The target was an SDR family NAD(P)-dependent oxidoreductase from Actinomycetes.

Target sequence: MRLAGRSVLVTGATGGIGGAITHDLARRGCAVIVTGRRQTHVTRLVTELGPPARGLVADLTKPEEIRDLLASADPVDVLVANAGS

Starting antibody Fv, numbered sequentially along each chain: VH: EVQLVESGGGLIQPGGSLRLSCSASEFNSDDYYYTWVRQAPGKGLEWVSIIFPKGYAYYADSVKGRFSISRDDSRNTLYLQMNSLRAEDTAVYYCARDEFPYDDDEDYDGLAIWGQGTMVTVSS VL: QSALTQPPSASGSPGQSVTISCTGTRSYNIRYIPVSWYQQHPGKAPKLIISENNKRPSGVPARFSGSKSGNRASLTVSGLQTEDEADYYCSSLDLFNFPYVFGTGTKVTVL

In silico complex, binder last:
């Protein structure tokens, strides 16, 4: 499956496993959207990845907020649900 | 105390180019992010550009494709190259910075250090 | 145009309190994003007076306070003094759209 050019939302992106996943997806040419509860964690990862990576600061304990954010943003092709550290 | 000093402003005709400089007494692109913020006469603050420690740069839509932010740690200087200038680019241009939050317990503090600005006038 | 809306003006007499609001939009929601506040006197550079929603940098008088609830941040100047007459801007960083956003600005007049 070709991932290049796809928009991918990664939950739990600021943790160790999530960070590795986002870097690998970015290397493959995905437009990665990283999420996290704290702006500082999201900012660090987004600015390490560079364009076209973007960040959404959200409370991951509230699934409806994730759905609302996805509805207000550009379509997301793939969701990677990565819970925990 | 860290000081930022802008220079390179002046009067220019539409379509012209200018390069602004922001000299710092202490410059460290690994620890800080740097911004350009402008203010047209009688108007509010408008973000122009930002550059992060890894060197990725971002621009406001109004200047994208015309302006380029860069830095040179060996010269303690941040730059803004402004091309294809328009009357609406007339403003005081400020450089500003803040510490990049590497620690998990830190939040963004806002722009703690500002220069005093340099005036750019784009007029026929 | 700004994603952060402030009232254009506010006023109070010396000794009173003035509160300035800063409201995001549906697509630029500041609920989880830190908000900063800047004071600007005429002809001067902006000065950071509140960071991380409610923290005062060293040297900022205690009469300046900030708060945030949901998509709305507030700056309160209590015990208003003549030198508090200035323009005030809120600000935040949006990593989804990548603007460092300044609010529309509020001119505070001391009567």
């Amino acid at each position: 499956m070709r991932l290049a050019g796809r928009s991918v939302l990664v939950t739990g992106a600021t943790g160790g496993i999530g960070g590795a996943i986002t870097h690998d997806l970015a290397r493959r040419g995905c437009a990665v959207i990283v999420t996290g509860r704290r702006q500082t964690h999201v900012t660090r990862l987004v600015t390490e990845l560079g364009p076209p990576a973007r960040g959404l600061v959200a409370d991951l304990t509230k699934p409806e907020e994730i759905r609302d954010l996805l509805a207000s943003a550009d379509p997301v092709d793939v969701l990677v649900a990565n819970a925990g550290s | 105390e860290v000081q930022l000093v802008e220079s390179g402003g002046g009067l220019i005709q539409p379509g012209g180019s200018l390069r602004l400089s922001c000299s710092a007494s202490e410059f460290n692109s690994d620890d800080y992010y740097y911004t350009w913020v402008r203010q047209a006469p009688g108007k509010g603050l408008e973000w122009v550009s930002i550059i992060f420690p890894k060197g990725y740069a971002y621009y406001a839509d109004s200047v994208k494709g015309r302006f380029s932010i860069s830095r040179d740690d060996s010269r303690n200087t941040l730059y803004l190259q402004m091309n294809s200038l328009r009357a609406e680019d007339t403003a005081v241009y400020y450089c500003a910075r803040d510490e990049f939050p590497y620690d998990d317990d830190e939040d963004y503090d806002g722009l703690a250090i500002w220069g005093q600005g340099t005036m750019v006038t784009v007029s026929s | 145009q700004s994603a952060l809306t402030q009232p254009p003006s506010a006023s109070g007499s010396p000794g009173q309190s003035v509160t300035i609001s800063c409201t995001g939009t549906r697509s630029y929601n500041i609920r989880y994003i830190p908000v900063s506040w800047y004071q600007q006197h005429p002809g001067k550079a902006p000065k950071l007076i509140i960071s991380e929603n409610n923290k005062r940098p060293s040297g900022v008088p205690a009469r300046f306070s900030g708060s945030k609830s949901g998509n709305r941040a507030s700056l309160t100047v209590s015990g208003l003094q003549t030198e508090d007459e200035a323009d005030y801007y809120c600000s935040s960083l949006d990593l989804f759209n990548f603007p460092y956003v300044f609010g529309t600005g509020t001119k505070v007049t001391v009567l």

All structures here were computed, and each effect reflects a model's score for the predicted interface, not a measurement.

The first variant, VH Y58N/D103W with VL L93K/F98D, ranked far worse than the starting design. VH Y58 had rested on target P51, VL F98 on target V46, and VL L93 had made a backbone hydrogen bond to target Q39. No reliable pose emerged afterwards. Replacing two rings on nonpolar surface with small polar groups was a plausible cause, though four simultaneous substitutions left the blame unassigned.

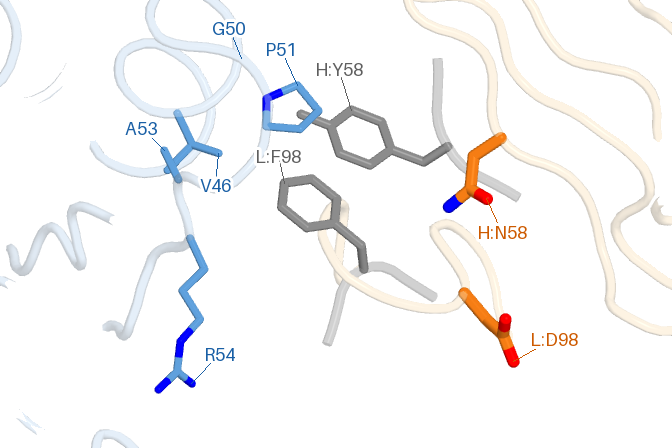
VH Y58N and VL F98D near target V46 and P51, with old side chains gray, new ones orange and target residues blue. Only one of the repeated predictions is pictured each time, with dashes for its possible hydrogen bonds; some don't hold up in repeat predictions, and the text doesn't count them.

VH D103E with VL I33S was predicted to boost binding greatly and became the incumbent. The old residues had only grazed the target, and neither new one held a contact. Instead, the pose shifted: VH D107 gained a backbone hydrogen bond to target R38, VH D109 met target Q39 and VL Y32 met target L56, while some other VH contacts lapsed. The benefit therefore seemed indirect.

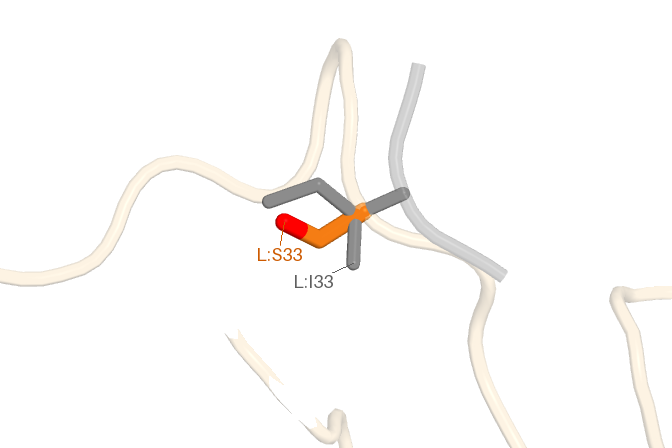
VL I33S, with the old binder laid onto the new pose and no target residue close enough to draw.

With VH K54D and VL E52D, predicted affinity decreased sharply, and the model could not place the antibody confidently. VH K54 had lain against target E48, where aspartate would bring like charges together. VL E52 had formed a salt bridge with target R38, which an acid one carbon shorter might fail to reach.

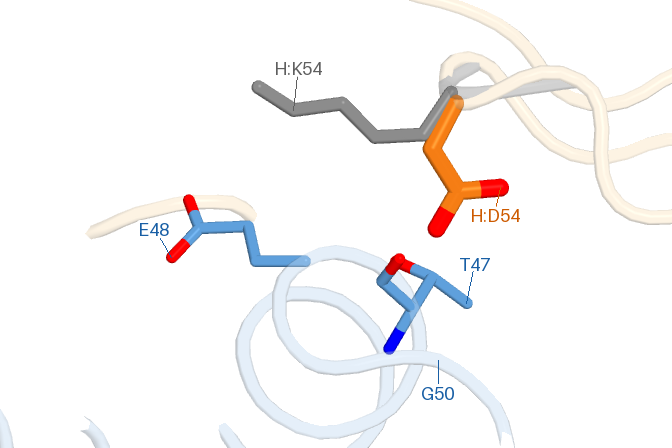
VH K54D, laid onto the earlier pose, beside target T47, E48 and G50.

VH Y58L/F100L/Y108D with VL E52Y was far inferior by the score. It also lacked a dependable pose. Tyrosine could not replace the salt bridge from VL E52 to target R38, a reasonable suspect, but VH F100 had also lost the ring that lay against target T43 and R44.

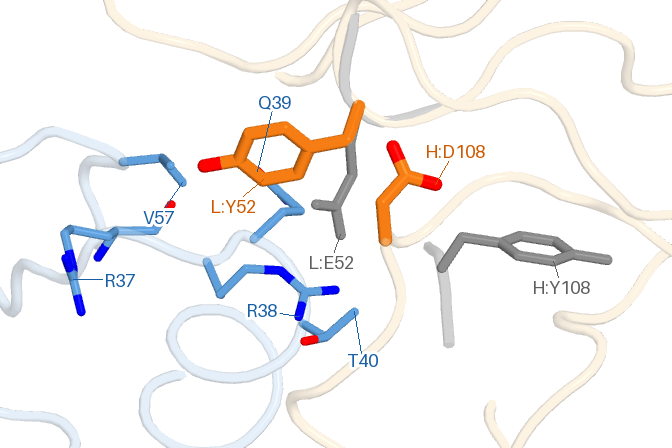
VL E52Y and VH Y108D, laid onto the earlier pose, near target R38, Q39 and T40.

VL Y32W/P99V ranked better and took over as the incumbent. Tryptophan kept the tyrosine's contacts with target L56, A58 and L69 and its main-chain hydrogen bond with target V57, while extending to target D68. VL R31 gained a salt bridge to target E65, and VH K54 a hydrogen bond to the backbone of target E48. VL position 99 stayed off the target, so the larger ring offered the more direct explanation, though it was not tested alone.

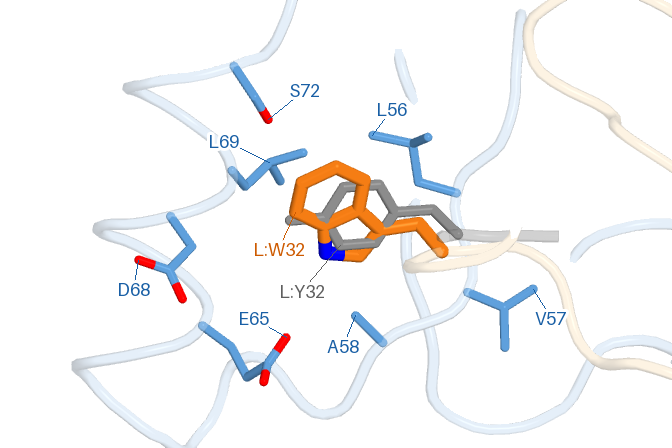
VL Y32W among target L56, V57, A58, D68 and L69.

VH F100M with VL K55F left the ranking essentially unchanged and was not kept. VL K55 had placed a positive charge against target R38; phenylalanine removed both the likely repulsion and the contact. At VH position 100, neither side chain engaged the target steadily in this pose.

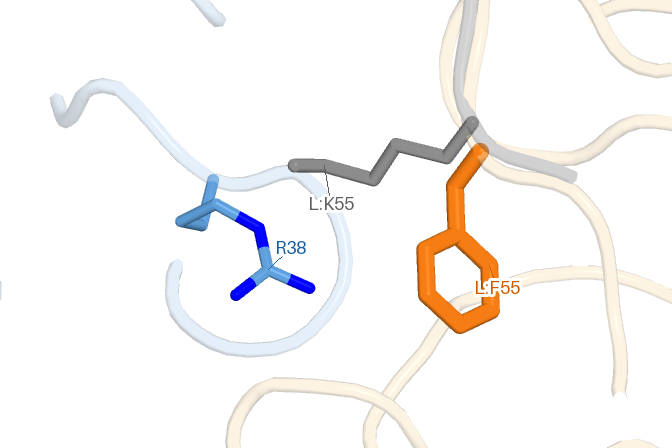
VL K55F near target R38.

VH F52Y/K54S/Y56F with VL R31Q was predicted to be very harmful. The altered VH rings stayed on the target, but VH S54 bonded to the backbone of target T47 instead of E48. VL Q31 gave up arginine's salt bridges to target E65 and D68. Removing two positive charges near target acids probably contributed to the loss.

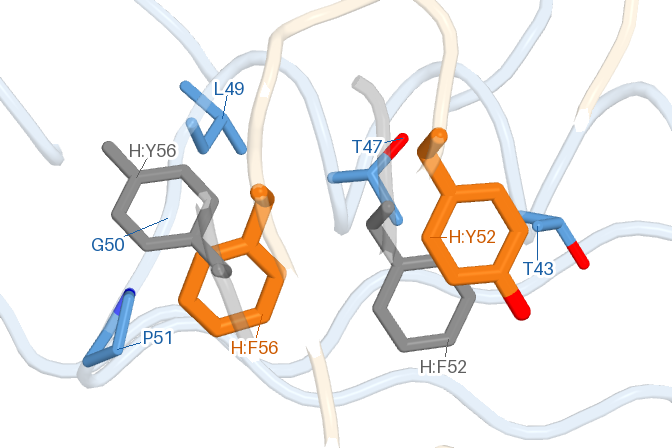
VH Y56F and F52Y beside target T43, T47 and P51.

Predicted affinity decreased steeply for VH Y102F with VL L95F. VH F102 actually added contacts, with target T43 and R44. VL F95 kept the main-chain hydrogen bond with target G55 but traded leucine's contact with target V42 for one with V46, and VH K54 lost its hydrogen bond. A rigid ring may have fitted less well than branched leucine between the target's helix and strand.

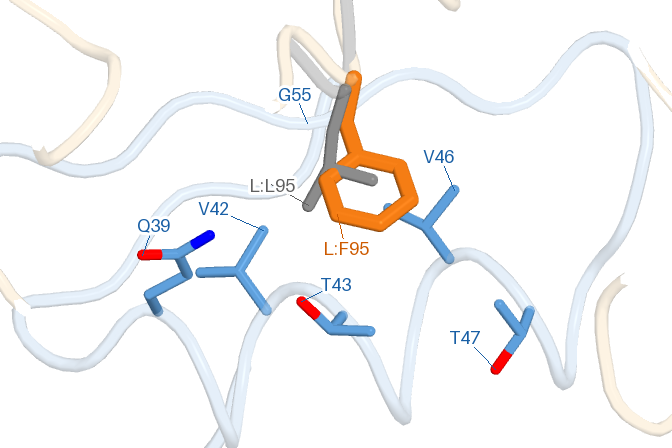
VL L95F among target V42, T43, V46 and G55.

VH F100M with VL W32I/P34S/K55F was superior by the score and became the incumbent. VL I32 covered less than tryptophan, touching target L56 and S72, but preserved the main-chain bond with target V57. VL S34 added a backbone hydrogen bond to target Q39; unlike proline, serine has an amide hydrogen to donate. Since VH F100M with VL K55F had been neutral, the gain probably came from VL positions 32 and 34, despite the loss of the salt bridge from VL R31 to target E65.

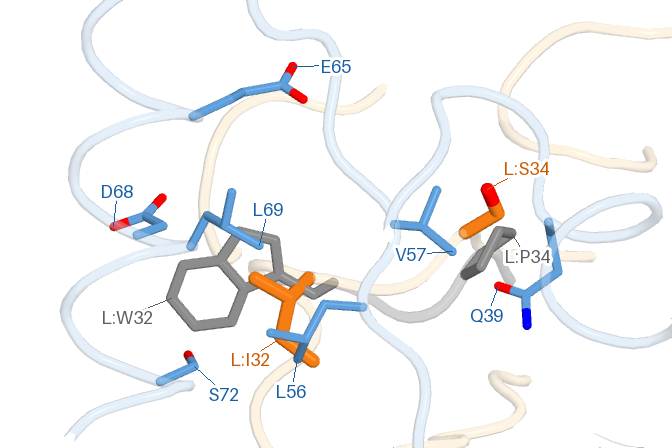
VL W32I and P34S beside target Q39, L56, V57 and S72.

VH Y33F with VL L93Y/F96E/N97Q was predicted to diminish binding. VL F96 had nestled among target I33, R54, L56 and A73 and bonded to the main chain at target G55. Glutamate formed a salt bridge with target R54, but of the other contacts kept only L56. Neither that bridge nor a new hydrogen bond from VL Y93 to target T43 rescued the variant, suggesting that the largely hydrophobic patch needed its ring.

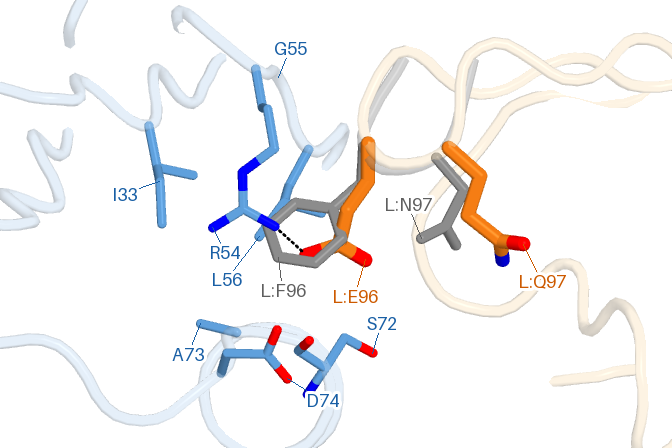
VL F96E and N97Q near target I33, R54, L56 and A73.

VH P101L/G110A was predicted to be harmless but offered no gain, so the incumbent stayed. Both CDR-H3 positions lacked lasting target contacts before and after, leaving the added nonpolar bulk nothing on the target to cover.

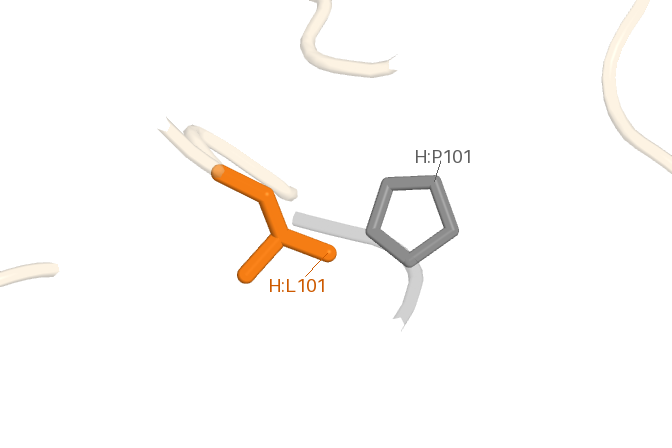
VH P101L, with the old binder laid onto the new pose and no target residue within drawing range.

VH P101L/Y102S ranked level with the incumbent and was set aside. Neither position held the target with either residue. Even removing a whole aromatic ring made no difference, consistent with this part of the loop having left the interface.

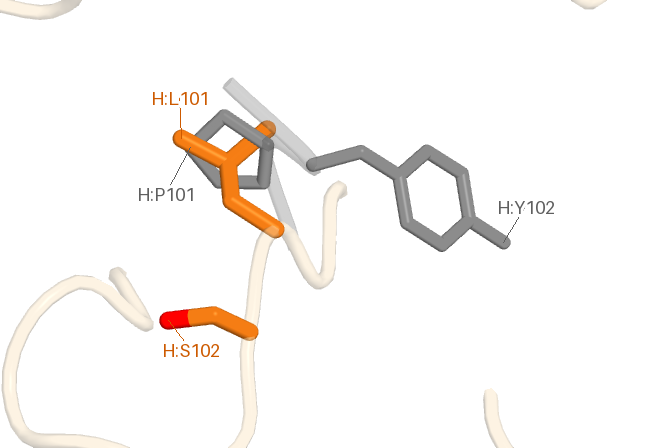
VH Y102S and P101L, with the old binder laid onto the new pose and no target residue near enough to show.

Predicted affinity held steady with VH Y102S/Y108R, which was not adopted. VH Y108 had only brushed target R38 and T40. Arginine lay against target R38 despite their like charges, while VH E106 gained a salt bridge to that same residue, possibly offsetting some repulsion.

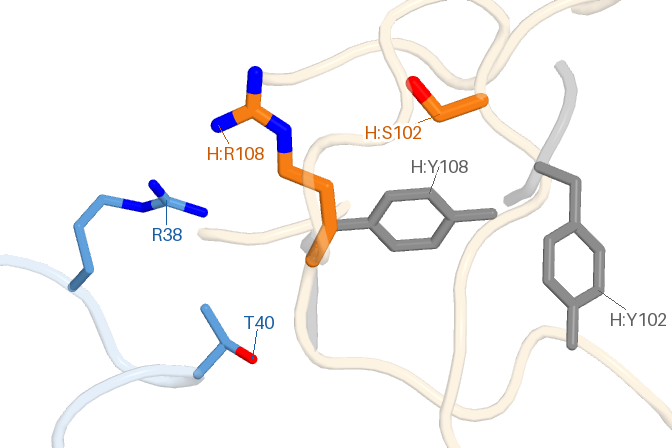
VH Y108R and Y102S, with target R38 and T40.

VH P101L/Y108R also tied with the incumbent and was dropped. VH R108 again approached target R38, this time without a new bridge from VH E106. That bridge was thus apparently unnecessary; water may have screened the charges at the edge of the interface.

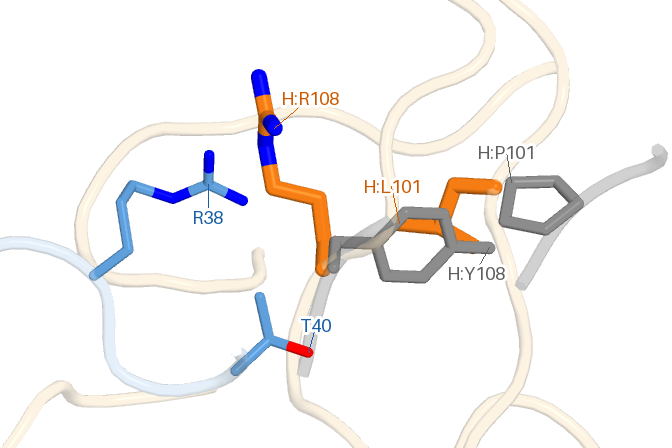
VH Y108R and P101L, with target R38 and T40.

VL S34L/L95W ranked worse. Both new side chains touched more of the target: VL L34 added target R38 and V57, and VL W95 reached target V46 and T47 and hydrogen-bonded to T43. Yet tryptophan, like phenylalanine before it, lost target V42, and VL F98 no longer touched target V46. The extra bulk may have displaced better-fitting contacts.

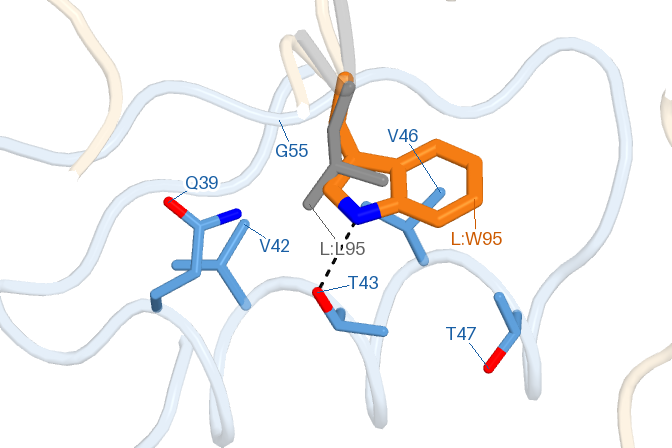
VL L95W among target V42, T43, V46, T47 and G55.

VL F96V/F98L was predicted to be harmful. VL V96 retained only target L56, losing the ring's other contacts and the backbone hydrogen bonds to target R54 and G55. VL L98 no longer reached target V46. Both replacements were hydrophobic, so size and shape appeared to matter at one or both sites.

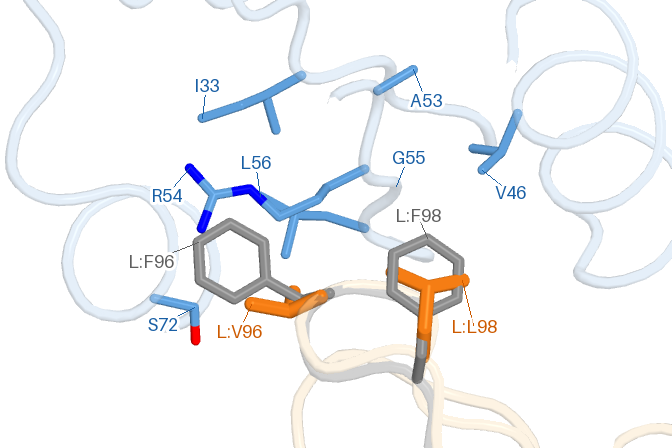
VL F96V and F98L near target I33, V46, R54 and L56.

VH Y108E with VL I32R scored about the same as the incumbent and was not retained. VH E108 made no stable contact. VL R32 kept target L56 and the main-chain bond with target V57, and added a salt bridge to target E65, while VL R31 lost target D68. Every residue tried at VL position 32 could make that main-chain bond, which may explain the position's tolerance.

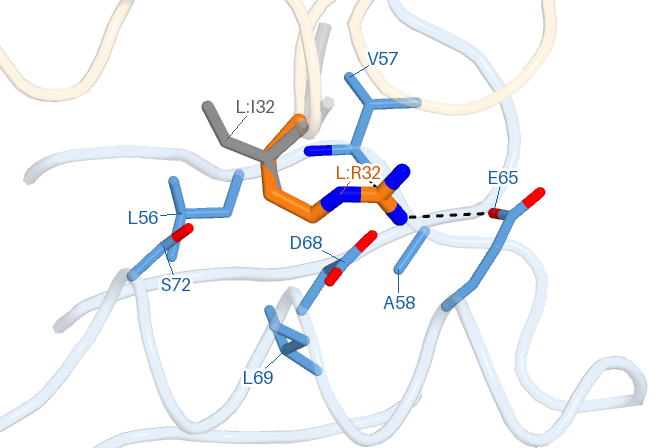
VL I32R among target L56, V57, E65, D68 and L69.

VH Y58Q with VL L93V was predicted to diminish binding greatly. VH Y58 had only skimmed target P51, and glutamine made no steady contact. VL V93 lost the backbone hydrogen bond to target Q39, and VH K54 lost its bond to target E48. Valine's branching near the backbone may have disturbed CDR-L3, but these few changes did not fully explain so large a drop.

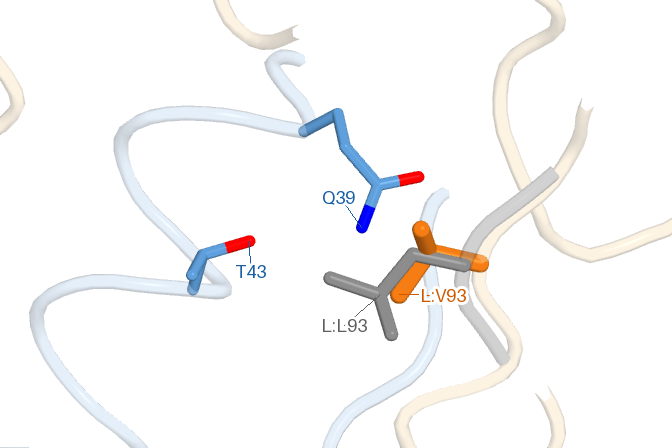
VL L93V beside target Q39 and T43.

The best design overall carried VH F100M/D103E and VL Y32I/I33S/P34S/K55F/P99V. It ranked far better than the start and had a confidently predicted interface.

Final design: VH: EVQLVESGGGLIQPGGSLRLSCSASEFNSDDYYYTWVRQAPGKGLEWVSIIFPKGYAYYADSVKGRFSISRDDSRNTLYLQMNSLRAEDTAVYYCARDEMPYEDDEDYDGLAIWGQGTMVTVSS VL: QSALTQPPSASGSPGQSVTISCTGTRSYNIRISSVSWYQQHPGKAPKLIISENNFRPSGVPARFSGSKSGNRASLTVSGLQTEDEADYYCSSLDLFNFVYVFGTGTKVTVL

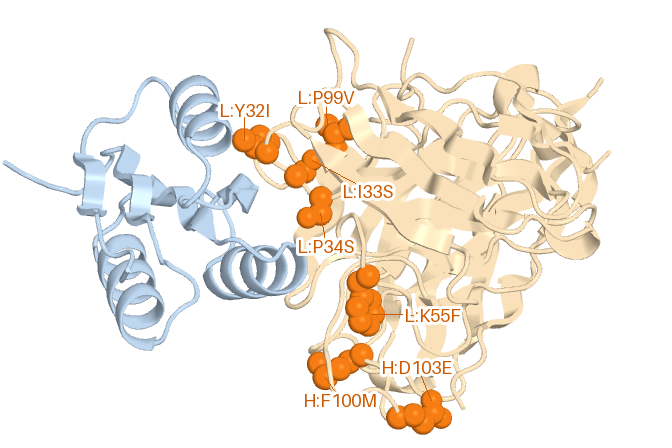
The final complex, with the target pale blue, the binder pale orange and side chains that differ from the start as orange spheres.

The predictions favored a binder anchored by VL, with main-chain hydrogen bonds from VL positions 32, 95 and 96 to the target strand at G55 and V57. The preferred side chains were phenylalanine at VL 96 for the patch around target I33, L56 and A73, phenylalanine at VL 98 for target V46, and leucine at VL 95 for target V42. Around target R38 and Q39, they favored a long acid at VL 52, small serine at VL 34 and leucine at VL 93. VH contributed rings at positions 33, 52 and 56 along target T43 to P51, lysine at 54 beside target E48, and aspartate at 107 bridging to target R44.

Because substitutions came in groups, these preferences were inferences. The changes to avoid appeared to be aromatic bulk at VL 95, smaller or charged residues at VL 96 and 98, and replacement of VL E52, VL L93, VH K54 or VH Y58. VL 32 accepted varied large side chains, while VH 101, 102, 108 and 110 tolerated change without any predicted gain.